The target was a thioredoxin-dependent peroxiredoxin from Alphaproteobacteria.

Target sequence: MRLKIGDAITDMIIPDQDGQGVALSSLPGVHGAVIYFYPKDNTPGCTQEAKDFQCLVADFAQIGVNIVGVSRDAATAHVKFRTSQGLTFTLLSDQNGQLCEQFGVLREKTNFGKTAVGIVRSTFVVDTGGVVRKIYDDVRVKGHAEAVLADCRTLFAE

Starting minibinder sequence: MSPLEIFARLYRQTGDKIYLYYFFQYERYLQRRGVRLSPRDQAIVDEMVAILQAGGPEYIVHLDPNYDGTEELDRVLRRYRRRHR

This is the structural model for those sequences.
């Protein structure tokens, strides 16, 4: 079942890049969180998306919104990705796919005759109660981080 | 040296499968633009496809339909060319 606007996310513990268990309920800042799901560390699109969000981290912080990235890469891969790209926001390591499953972002993909389950690029804005306020499905990287910031400014004005 | 050959060399030199992602993302970019590959580049594509098809599950390349830019591809190409003048 896919999350919809107005649903409250169910709390769970997911390791961050340092291997530390993080509760989803702890992710929001003063007003909320952007939780974005991306297919794989270091790939061209995922690198550009992470850099785009990083460029706006201070702007998100000004409106009390934390940025969190999620992929199925190992926590050690996330450390390397954060270091190589200068990222300062949390990356969650969802190796078992439970976080992705709750958010409904996994799909079967076939390339070169091989089939695998992968993340569809998606973004969720949640408030401090874990209530979903905005959903971006099948996200195109160009302009996305800026659009999310603009929407968060409207959602969390004041 | 063509961009496809550069990414193939990066894969062969490092063993890092990330360069297979870069390779096929660039090949897809060329296909979208209708670029006809040279015989040399086509042979390289055939080699890289054979590597993917022979490899295990860790050789799954998830083409990113949502990234239509070349910025990260061009960054890697410029870095390689600077080091191999």
């Amino acid at each position: 079942m896919r999350l919809k606007i107005g649903d409250a996310i169910t709390d769970m513990i997911i390791p961050d890049q340092d291997g530390q268990g993080v509760a989803l309920s702890s992710l929001p800042g003063v007003h909320g969180a952007v939780i974005y799901f991306y297919p794989k560390d270091n790939t061209p699109g995922c690198t550009q998306e992470a850099k785009d969000f990083q460029c706006l981290v201070a702007d998100f912080a000004q409106i009390g919104v934390n940025i969190v990235g999620v992929s199925r890469d190992a926590a050690t891969a996330h450390v390397k990705f954060r270091t190589s790209q200068g990222l300062t926001f949390t990356l969650l390591s969802d190796q078992n796919g439970q976080l992705c499953e709750q958010f409904g972002v996994l799909r079967e993909k076939t390339n070169f005759g091989k089939t695998a389950v992968g993340i569809v690029r998606s973004t969720f804005v949640v408030d401090t109660g874990g209530v979903v306020r905005k959903i971006y499905d099948d996200v195109r990287v160009k302009g996305h981080a800026e659009a999310v910031l603009a929407d968060c400014r409207t959602l969390f004005a004041e | 040296m063509s961009p496809l050959e550069i990414f193939a060399r990066l894969y062969r030199q490092t063993g890092d499968k990330i360069y297979l992602y870069y390779f096929f993302q660039y090949e897809r970019y060329l296909q979208r633009r209708g670029v006809r590959l040279s015989p040399r580049d086509q042979a390289i594509v055939d080699e890289m496809v054979a590597i993917l098809q022979a490899g295990g599950p860790e050789y799954i390349v998830h083409l990113d339909p949502n990234y239509d830019g070349t910025e990260e591809l061009d960054r890697v190409l410029r870095r390689y060319r600077r080091r191999h003048r």

All structures and outcomes described here were predicted by computation, and none was measured experimentally.

When E27K was introduced into helix 2 of the starting binder, predicted binding to the target improved. Neither Glu27 nor Lys27 held a steady contact with the target at this stage, and the differences lay elsewhere. The backbones of binder Gln53, Ile60 and Val61 gained hydrogen bonds to target Lys114, Asn111 and Lys109, respectively. Backbone bonds from binder Gly56 to target Lys114 and from Val61 to target Asn111 were lost, as was the contact of binder Tyr21 with target Lys40. The charge reversal may therefore have acted indirectly, by changing how the binder settled against the target. This variant became the working design.

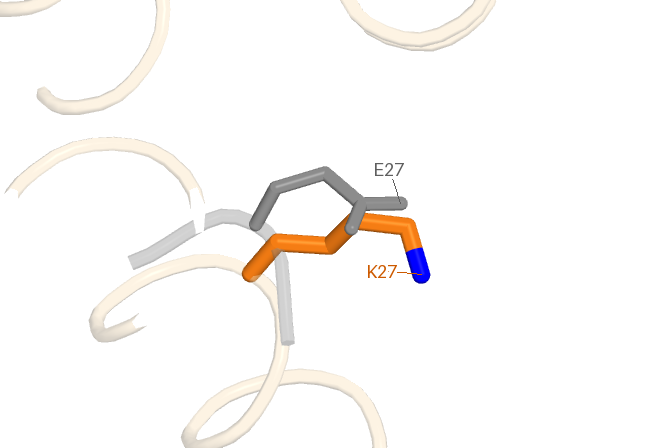
The E27K site, with no target residue near enough to be drawn; close-ups show the old side chain in gray, the new one in orange and target residues in blue. The close-ups each come from a single predicted structure, whose polar contacts are dashed; the description keeps to bonds found in a majority of the models.

With Y21H in place, also in helix 2, the binder was predicted to underperform the working design by a wide margin. Tyr21 had rested against target Thr43, whereas the histidine variant could not be placed on the target with confidence. The smaller, more polar ring may have been a poor substitute for the broad surface of tyrosine, although no reliable contacts were available to support this reading. Tyr21 was retained.

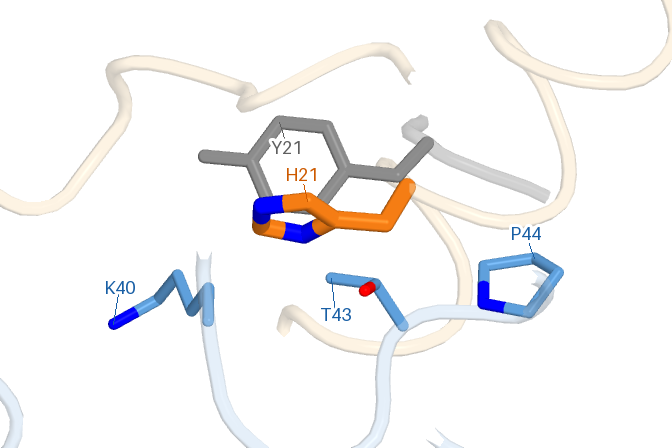
The Y21H replacement, with target Lys40, Thr43 and Pro44.

Modelled binding with V61A, in helix 4, improved. Alanine kept the backbone hydrogen bond to target Lys109 but gave up the contact that valine had made with target Ala116. Binder Gln53 gained a hydrogen bond to the backbone of target Phe112, and binder Arg32 no longer lay near the like charge of target Arg140. Against this, the bond from binder Ile60 to target Asn111 and a salt bridge between binder Asp68 and target Arg140 disappeared. A smaller side chain plausibly allowed a better overall fit beside the target's strands. V61A was carried forward with E27K.

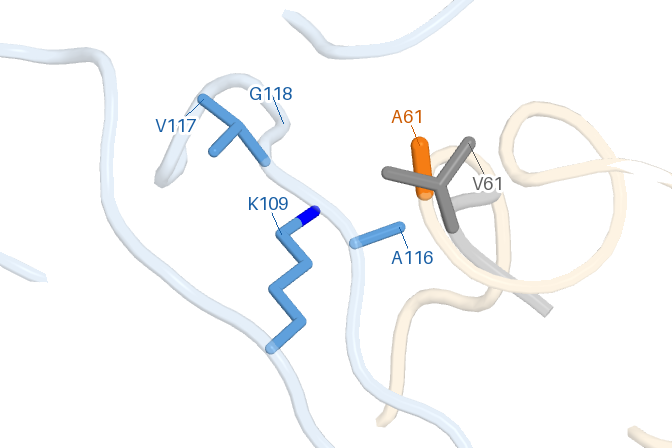
The V61A replacement, with target Lys109, Ala116, Val117 and Gly118.

When E72D was introduced into helix 5 of the working design, predicted binding was greatly weakened. Glu72 had lain against target Pro44 and Thr47 while forming a salt bridge with target Lys51, and no dependable bound arrangement emerged for the variant. Aspartate carries the same charge on a chain shorter by one methylene group, which suggested that charge was insufficient without the reach and nonpolar stem of glutamate. The replacement was discarded.

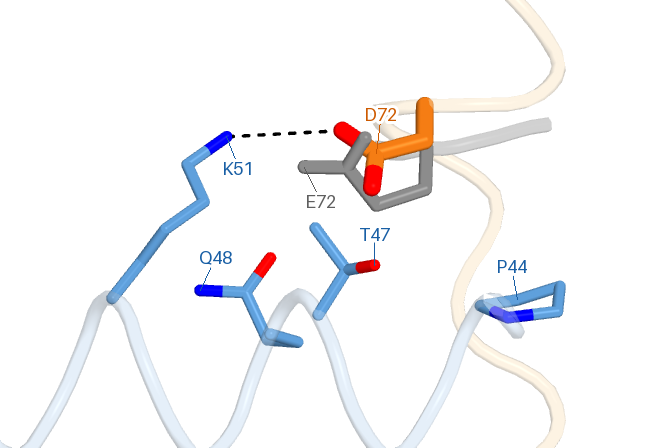
The E72D replacement, with target Pro44, Thr47, Gln48 and Lys51.

With Y67S in the loop between helices 4 and 5, the binder fell far below the working design in the predictions. The ring of Tyr67 had covered target Pro44, Gly45 and Gln48 at the start of a helix. Serine is much too small to span that surface, which may explain why the position of the variant on the target was left uncertain. The tyrosine was kept.

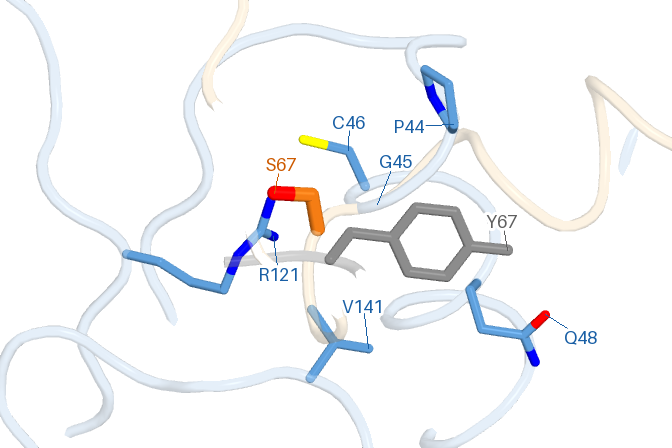
The Y67S variant laid onto the earlier design's pose, with target Pro44, Gly45, Cys46, Gln48, Arg121 and Val141.

Computed binding with I60T, in helix 4, worsened. Ile60 had touched target Asn111, Lys114 and Ala116, and threonine preserved the contacts with Asn111 and Lys114 but no longer reached Ala116. Binder Tyr67 gained a contact with target Val141. Since both side chains branch at the beta carbon, the cost probably came from the shorter length and greater polarity of threonine beside the alanine methyl group. Ile60 stayed.

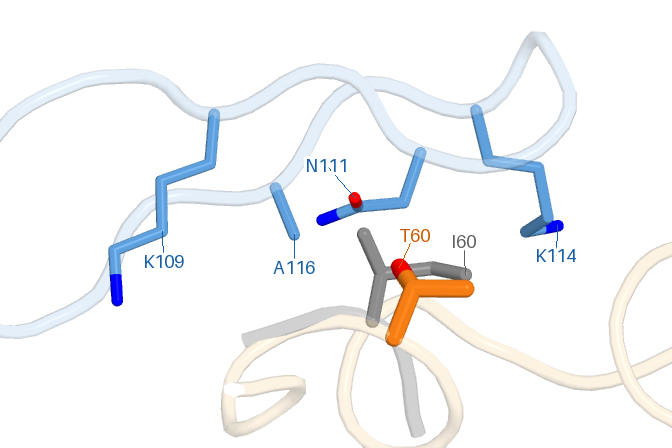
The I60T replacement, with target Lys109, Asn111, Lys114 and Ala116.

When the next step introduced E72L, predicted binding was weakened. Leucine still met target Pro44, but the Thr47 contact and the salt bridge to Lys51 were gone. Elsewhere, binder Tyr22 lost its hydrogen bond to the backbone of target Asn42, and binder Tyr67 reached target Val141. The penalty was smaller than with aspartate, perhaps because leucine could supply part of the nonpolar contact. Only glutamate appeared to combine that contact with a well-placed charge, and it was retained.

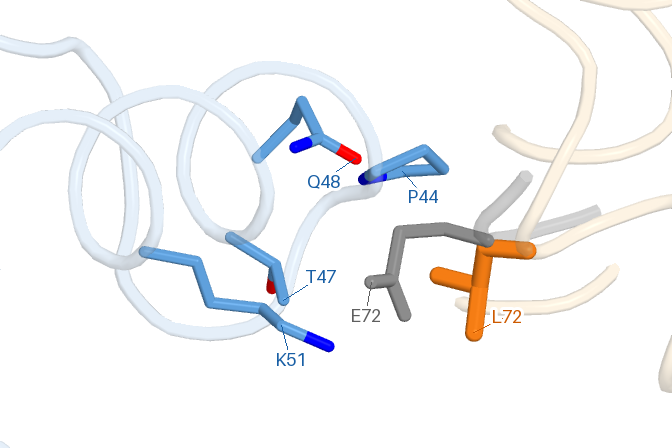
The E72L replacement, with target Pro44, Thr47, Gln48 and Lys51.

With H62F in helix 4, the binder was predicted to underperform the working design severely. Both rings lay against target Lys40. In the variant, binder Asn66 lost its hydrogen bond to the backbone of target Val139 and binder Glu72 left target Thr47, while binder Pro57 and Tyr67 gained contacts with target Ala116 and Val141, respectively. A polar imidazole may suit the surroundings of a lysine better than a larger hydrocarbon ring, but the contacts did not account for so large an effect. His62 was kept.

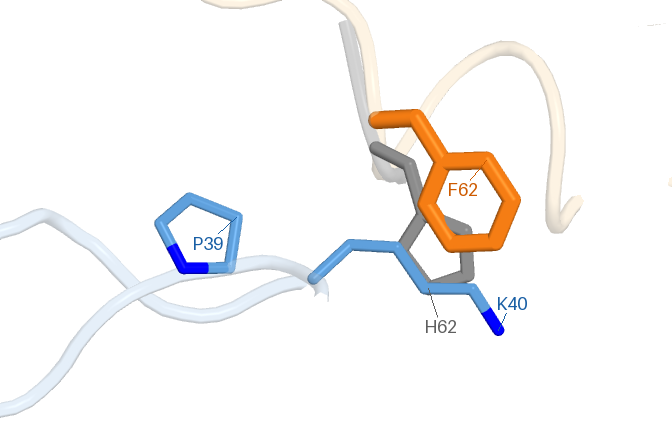
The H62F replacement, with target Pro39 and Lys40.

Modelled binding with Y67D worsened sharply. Aspartate formed a hydrogen bond to the backbone of target Gly45, in place of the tyrosine's broad contact with Pro44, Gly45 and Gln48. Binder Tyr21 came into contact with target Pro44 as binder Gln25 left it, and the hydrogen bonds from binder Gly55 to target Lys114 and from binder Asn66 to target Val139 were lost. Together with the serine result, this implied that a small polar group could not stand in for the ring, even when it found a bonding partner. The working design was unchanged.

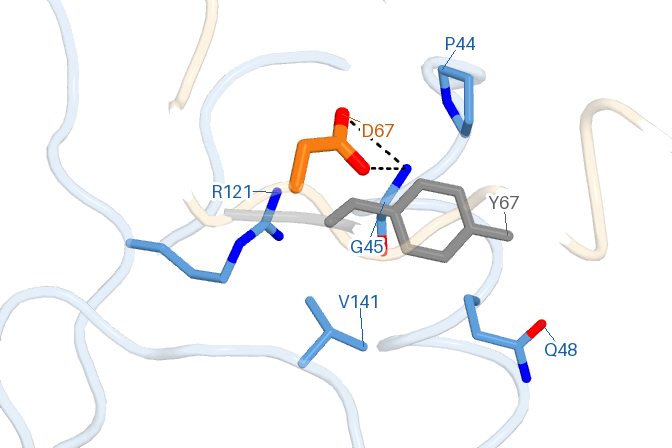
The Y67D replacement, with target Pro44, Gly45, Gln48, Arg121 and Val141.

When I18Q was introduced into helix 2, computed binding was weakened. Ile18 had fitted against Asn42 and Thr43 in a target loop, whereas glutamine only grazed Asn42. The hydrogen bond from binder Tyr22 to the Asn42 backbone also disappeared, although binder Tyr67 reached target Val141 and binder Glu72 reached target Gln48. Despite its polar residues, this loop seemed better served by a branched hydrophobic side chain than by a flexible amide. The replacement was not adopted.

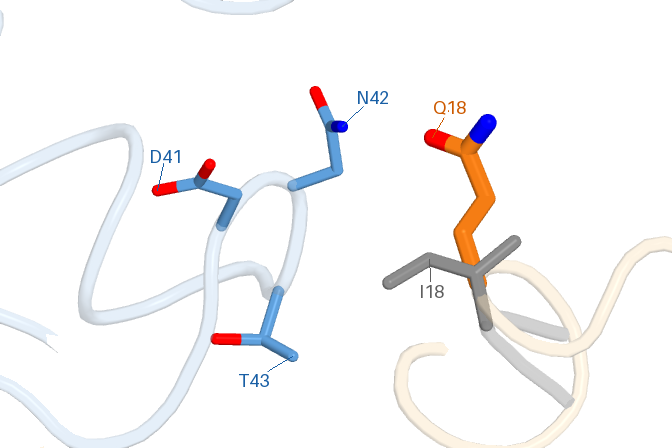
The I18Q replacement, with target Asp41, Asn42 and Thr43.

With L52W in helix 3, the binder was expected to bind far less well than the working design. Leucine and tryptophan both touched target Phe112, and nothing changed elsewhere, so the contacts offered no explanation. The bulky indole may simply have been difficult to accommodate in a space suited to leucine. Leu52 remained.

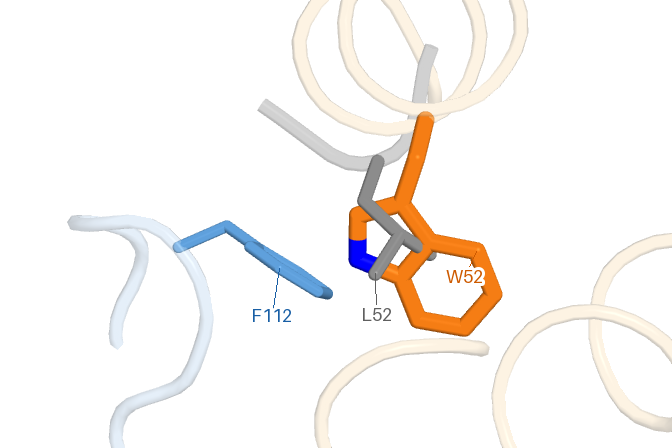
The L52W replacement, with target Phe112.

Predicted binding with N66I, in the loop after helix 4, worsened. Asn66 had formed hydrogen bonds to target Asp138 and to the backbone of Val139, along with a bond between its own backbone and that of target Val141, and had touched Val139 and Arg140. Isoleucine lay against Asp138, Val139 and Arg140 without any of these bonds. Binder Tyr22 also lost its bond to target Asn42 and binder Gln25 its contact with target Pro44, while binder Tyr67 gained target Val141. Nonpolar contact apparently made a poor exchange for an amide along this charged stretch, and Asn66 was retained.

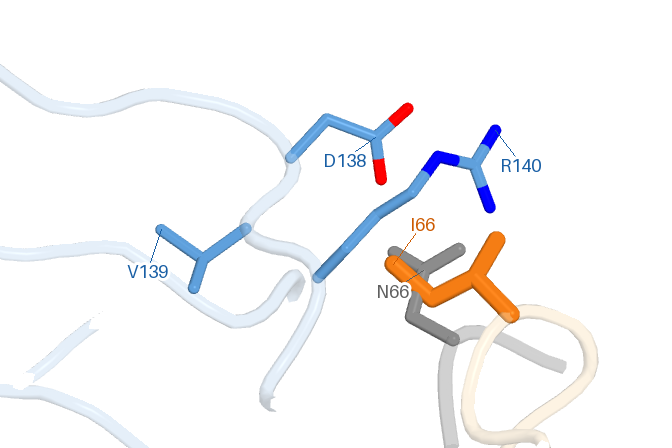
The N66I replacement, with target Asp138, Val139 and Arg140.

When R28W was introduced into helix 2, predicted binding was greatly improved. Arg28 had made no lasting contact with the target, whereas tryptophan settled against target Phe112, which binder Leu52 and Leu63 also touched. The indole probably helped to bury this hydrophobic ring more completely. Binder Tyr67 gained target Val141 as well, but that contact had also appeared in several rejected variants and was unlikely to be the main cause. The improvement came despite the loss of the bond from binder Tyr22 to target Asn42, and of both the bond and the contact between binder Asn66 and target Val139. R28W joined E27K and V61A in the working design.

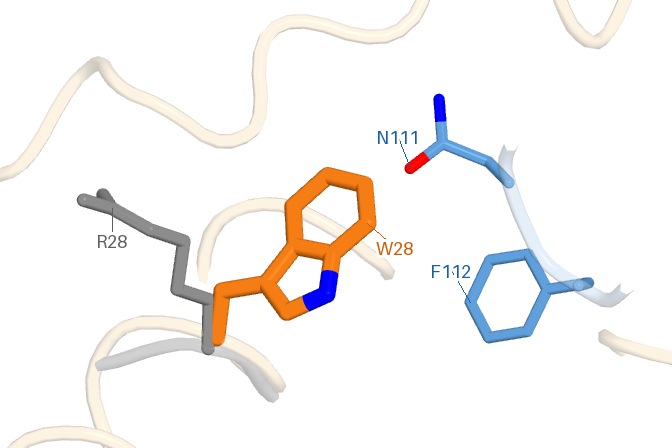
The R28W replacement, with target Asn111 and Phe112.

With A61V restoring the original residue in helix 4, the binder was predicted to underperform the working design. The backbone hydrogen bond from position 61 to target Lys109 was lost, and valine only brushed target Asn111 and Phe112. Binder Trp28 parted from Phe112, and binder Gln53 lost its bonds to target Phe112 and Lys114. Contacts of binder Tyr21 with target Lys40 and binder His62 with target Lys109 did not compensate, nor did the renewed bond from binder Asn66 to target Val139. This step supported the inference that a small residue here helped neighbouring parts of the interface to seat, and Ala61 was kept.

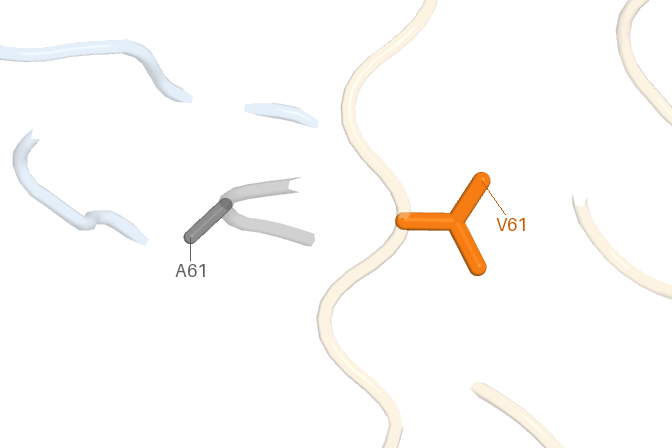
The A61V replacement, with the old binder laid onto the new pose and no target residue near enough to be drawn.

Computed binding with L63I, in the loop just after helix 4, worsened greatly. Leu63 had touched both Asn111 and Phe112 of the target. Isoleucine kept Asn111 and gained a backbone hydrogen bond to target Lys109, but lost Phe112. Because the two residues are isomers, the result pointed to shape, with the branch of leucine apparently better placed to meet the aromatic ring. The replacement was rejected.

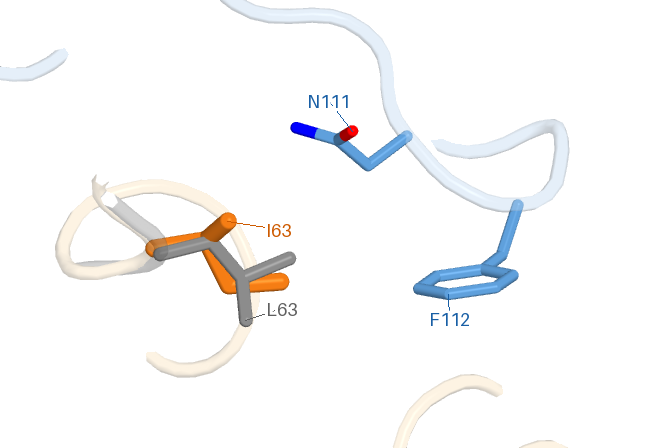
The L63I replacement, with target Asn111 and Phe112.

When L63Y was introduced at the same position, modelled binding was much weakened. Tyrosine retained the contact with target Asn111 but not that with Phe112, and binder Trp28 lost Phe112 too. Binder Asn66 gained a hydrogen bond to the backbone of target Asp138. Both replacements of Leu63 thus removed its contact with Phe112, which suggested that the fit around this ring mattered more than added bulk or a new hydrogen bond. Leucine was again retained.

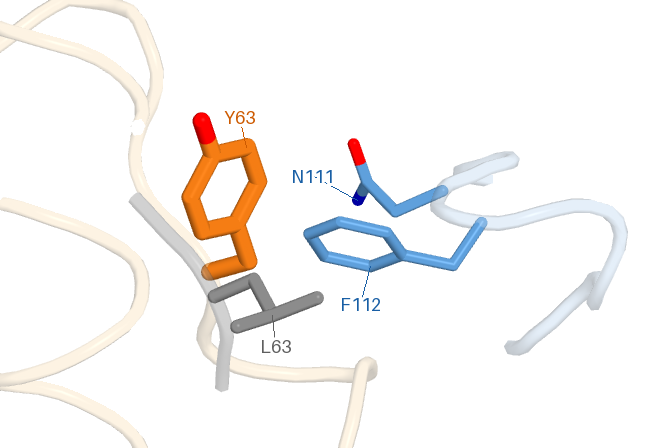
The L63Y replacement, with target Asn111 and Phe112.

With Y21T in helix 2, the binder was predicted to fall well short of the working design. Threonine still touched target Thr43, and binder Pro57 and Ile60 even gained contacts with target Ala116 and Thr115, respectively, so the contacts did not explain the large decline. As histidine had also fared badly, the full tyrosine side chain may have been needed to cover the target surface or to support the binder's own fold. Tyr21 was kept.

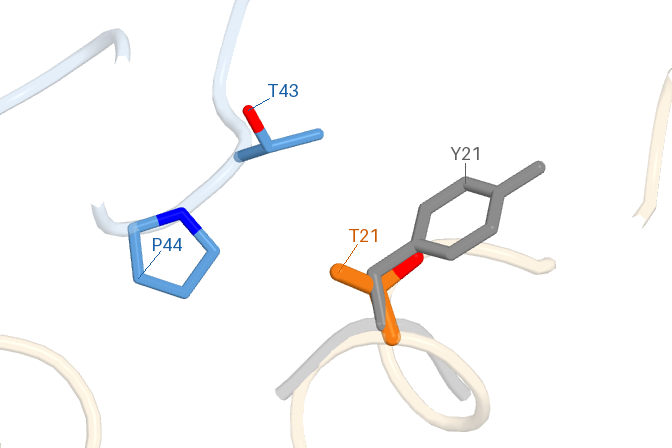
The Y21T replacement, with target Thr43 and Pro44.

The best design overall carried E27K, V61A and R28W. It was predicted to bind far better than the starting design, and its interface was modelled with confidence.

Final sequence: MSPLEIFARLYRQTGDKIYLYYFFQYKWYLQRRGVRLSPRDQAIVDEMVAILQAGGPEYIAHLDPNYDGTEELDRVLRRYRRRHR

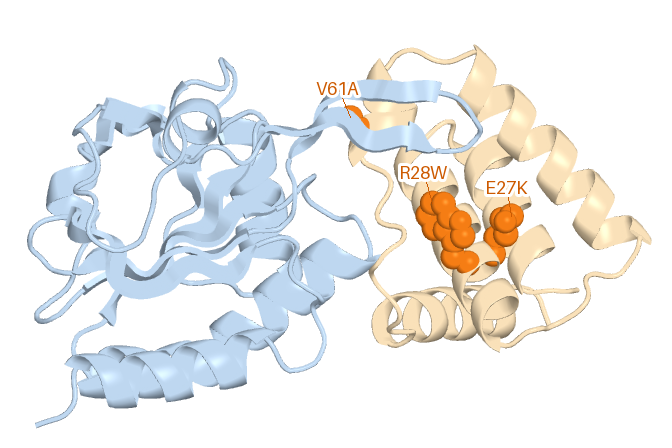
The whole final complex, with the target in pale blue, the binder in pale orange and the side chains changed by E27K, V61A and R28W as orange spheres.

Taken together, the predictions favored a binder that enclosed target Phe112 in a closely fitted, largely hydrophobic pocket. In the final design, binder Phe24, Lys27, Trp28, Val49, Leu52 and Leu63 all touched this residue, although Phe24 and Val49 were never varied. Tryptophan was preferred at position 28, lysine over glutamate at 27, and leucine at 52 and 63. Beside the pocket, the backbones of binder Gln53 and Gly55 bonded to target Lys114 and that of Ala61 to target Lys109, and the favored side chains were a small one at 61 and a hydrophobic isoleucine at 60.

Along the target segment from Lys40 to Lys51, the predictions favored a binder with a branched hydrophobic residue at 18, tyrosines at 21 and 67, histidine at 62 and a glutamate at 72 long enough to reach target Lys51. Near target Arg140, they preferred the polar asparagine at binder position 66. The changes to avoid were shrinking the tyrosines, making positions 18 or 60 polar, making 62 or 66 purely hydrophobic, shortening or neutralising Glu72, enlarging 52 or 61, and altering the shape of Leu63.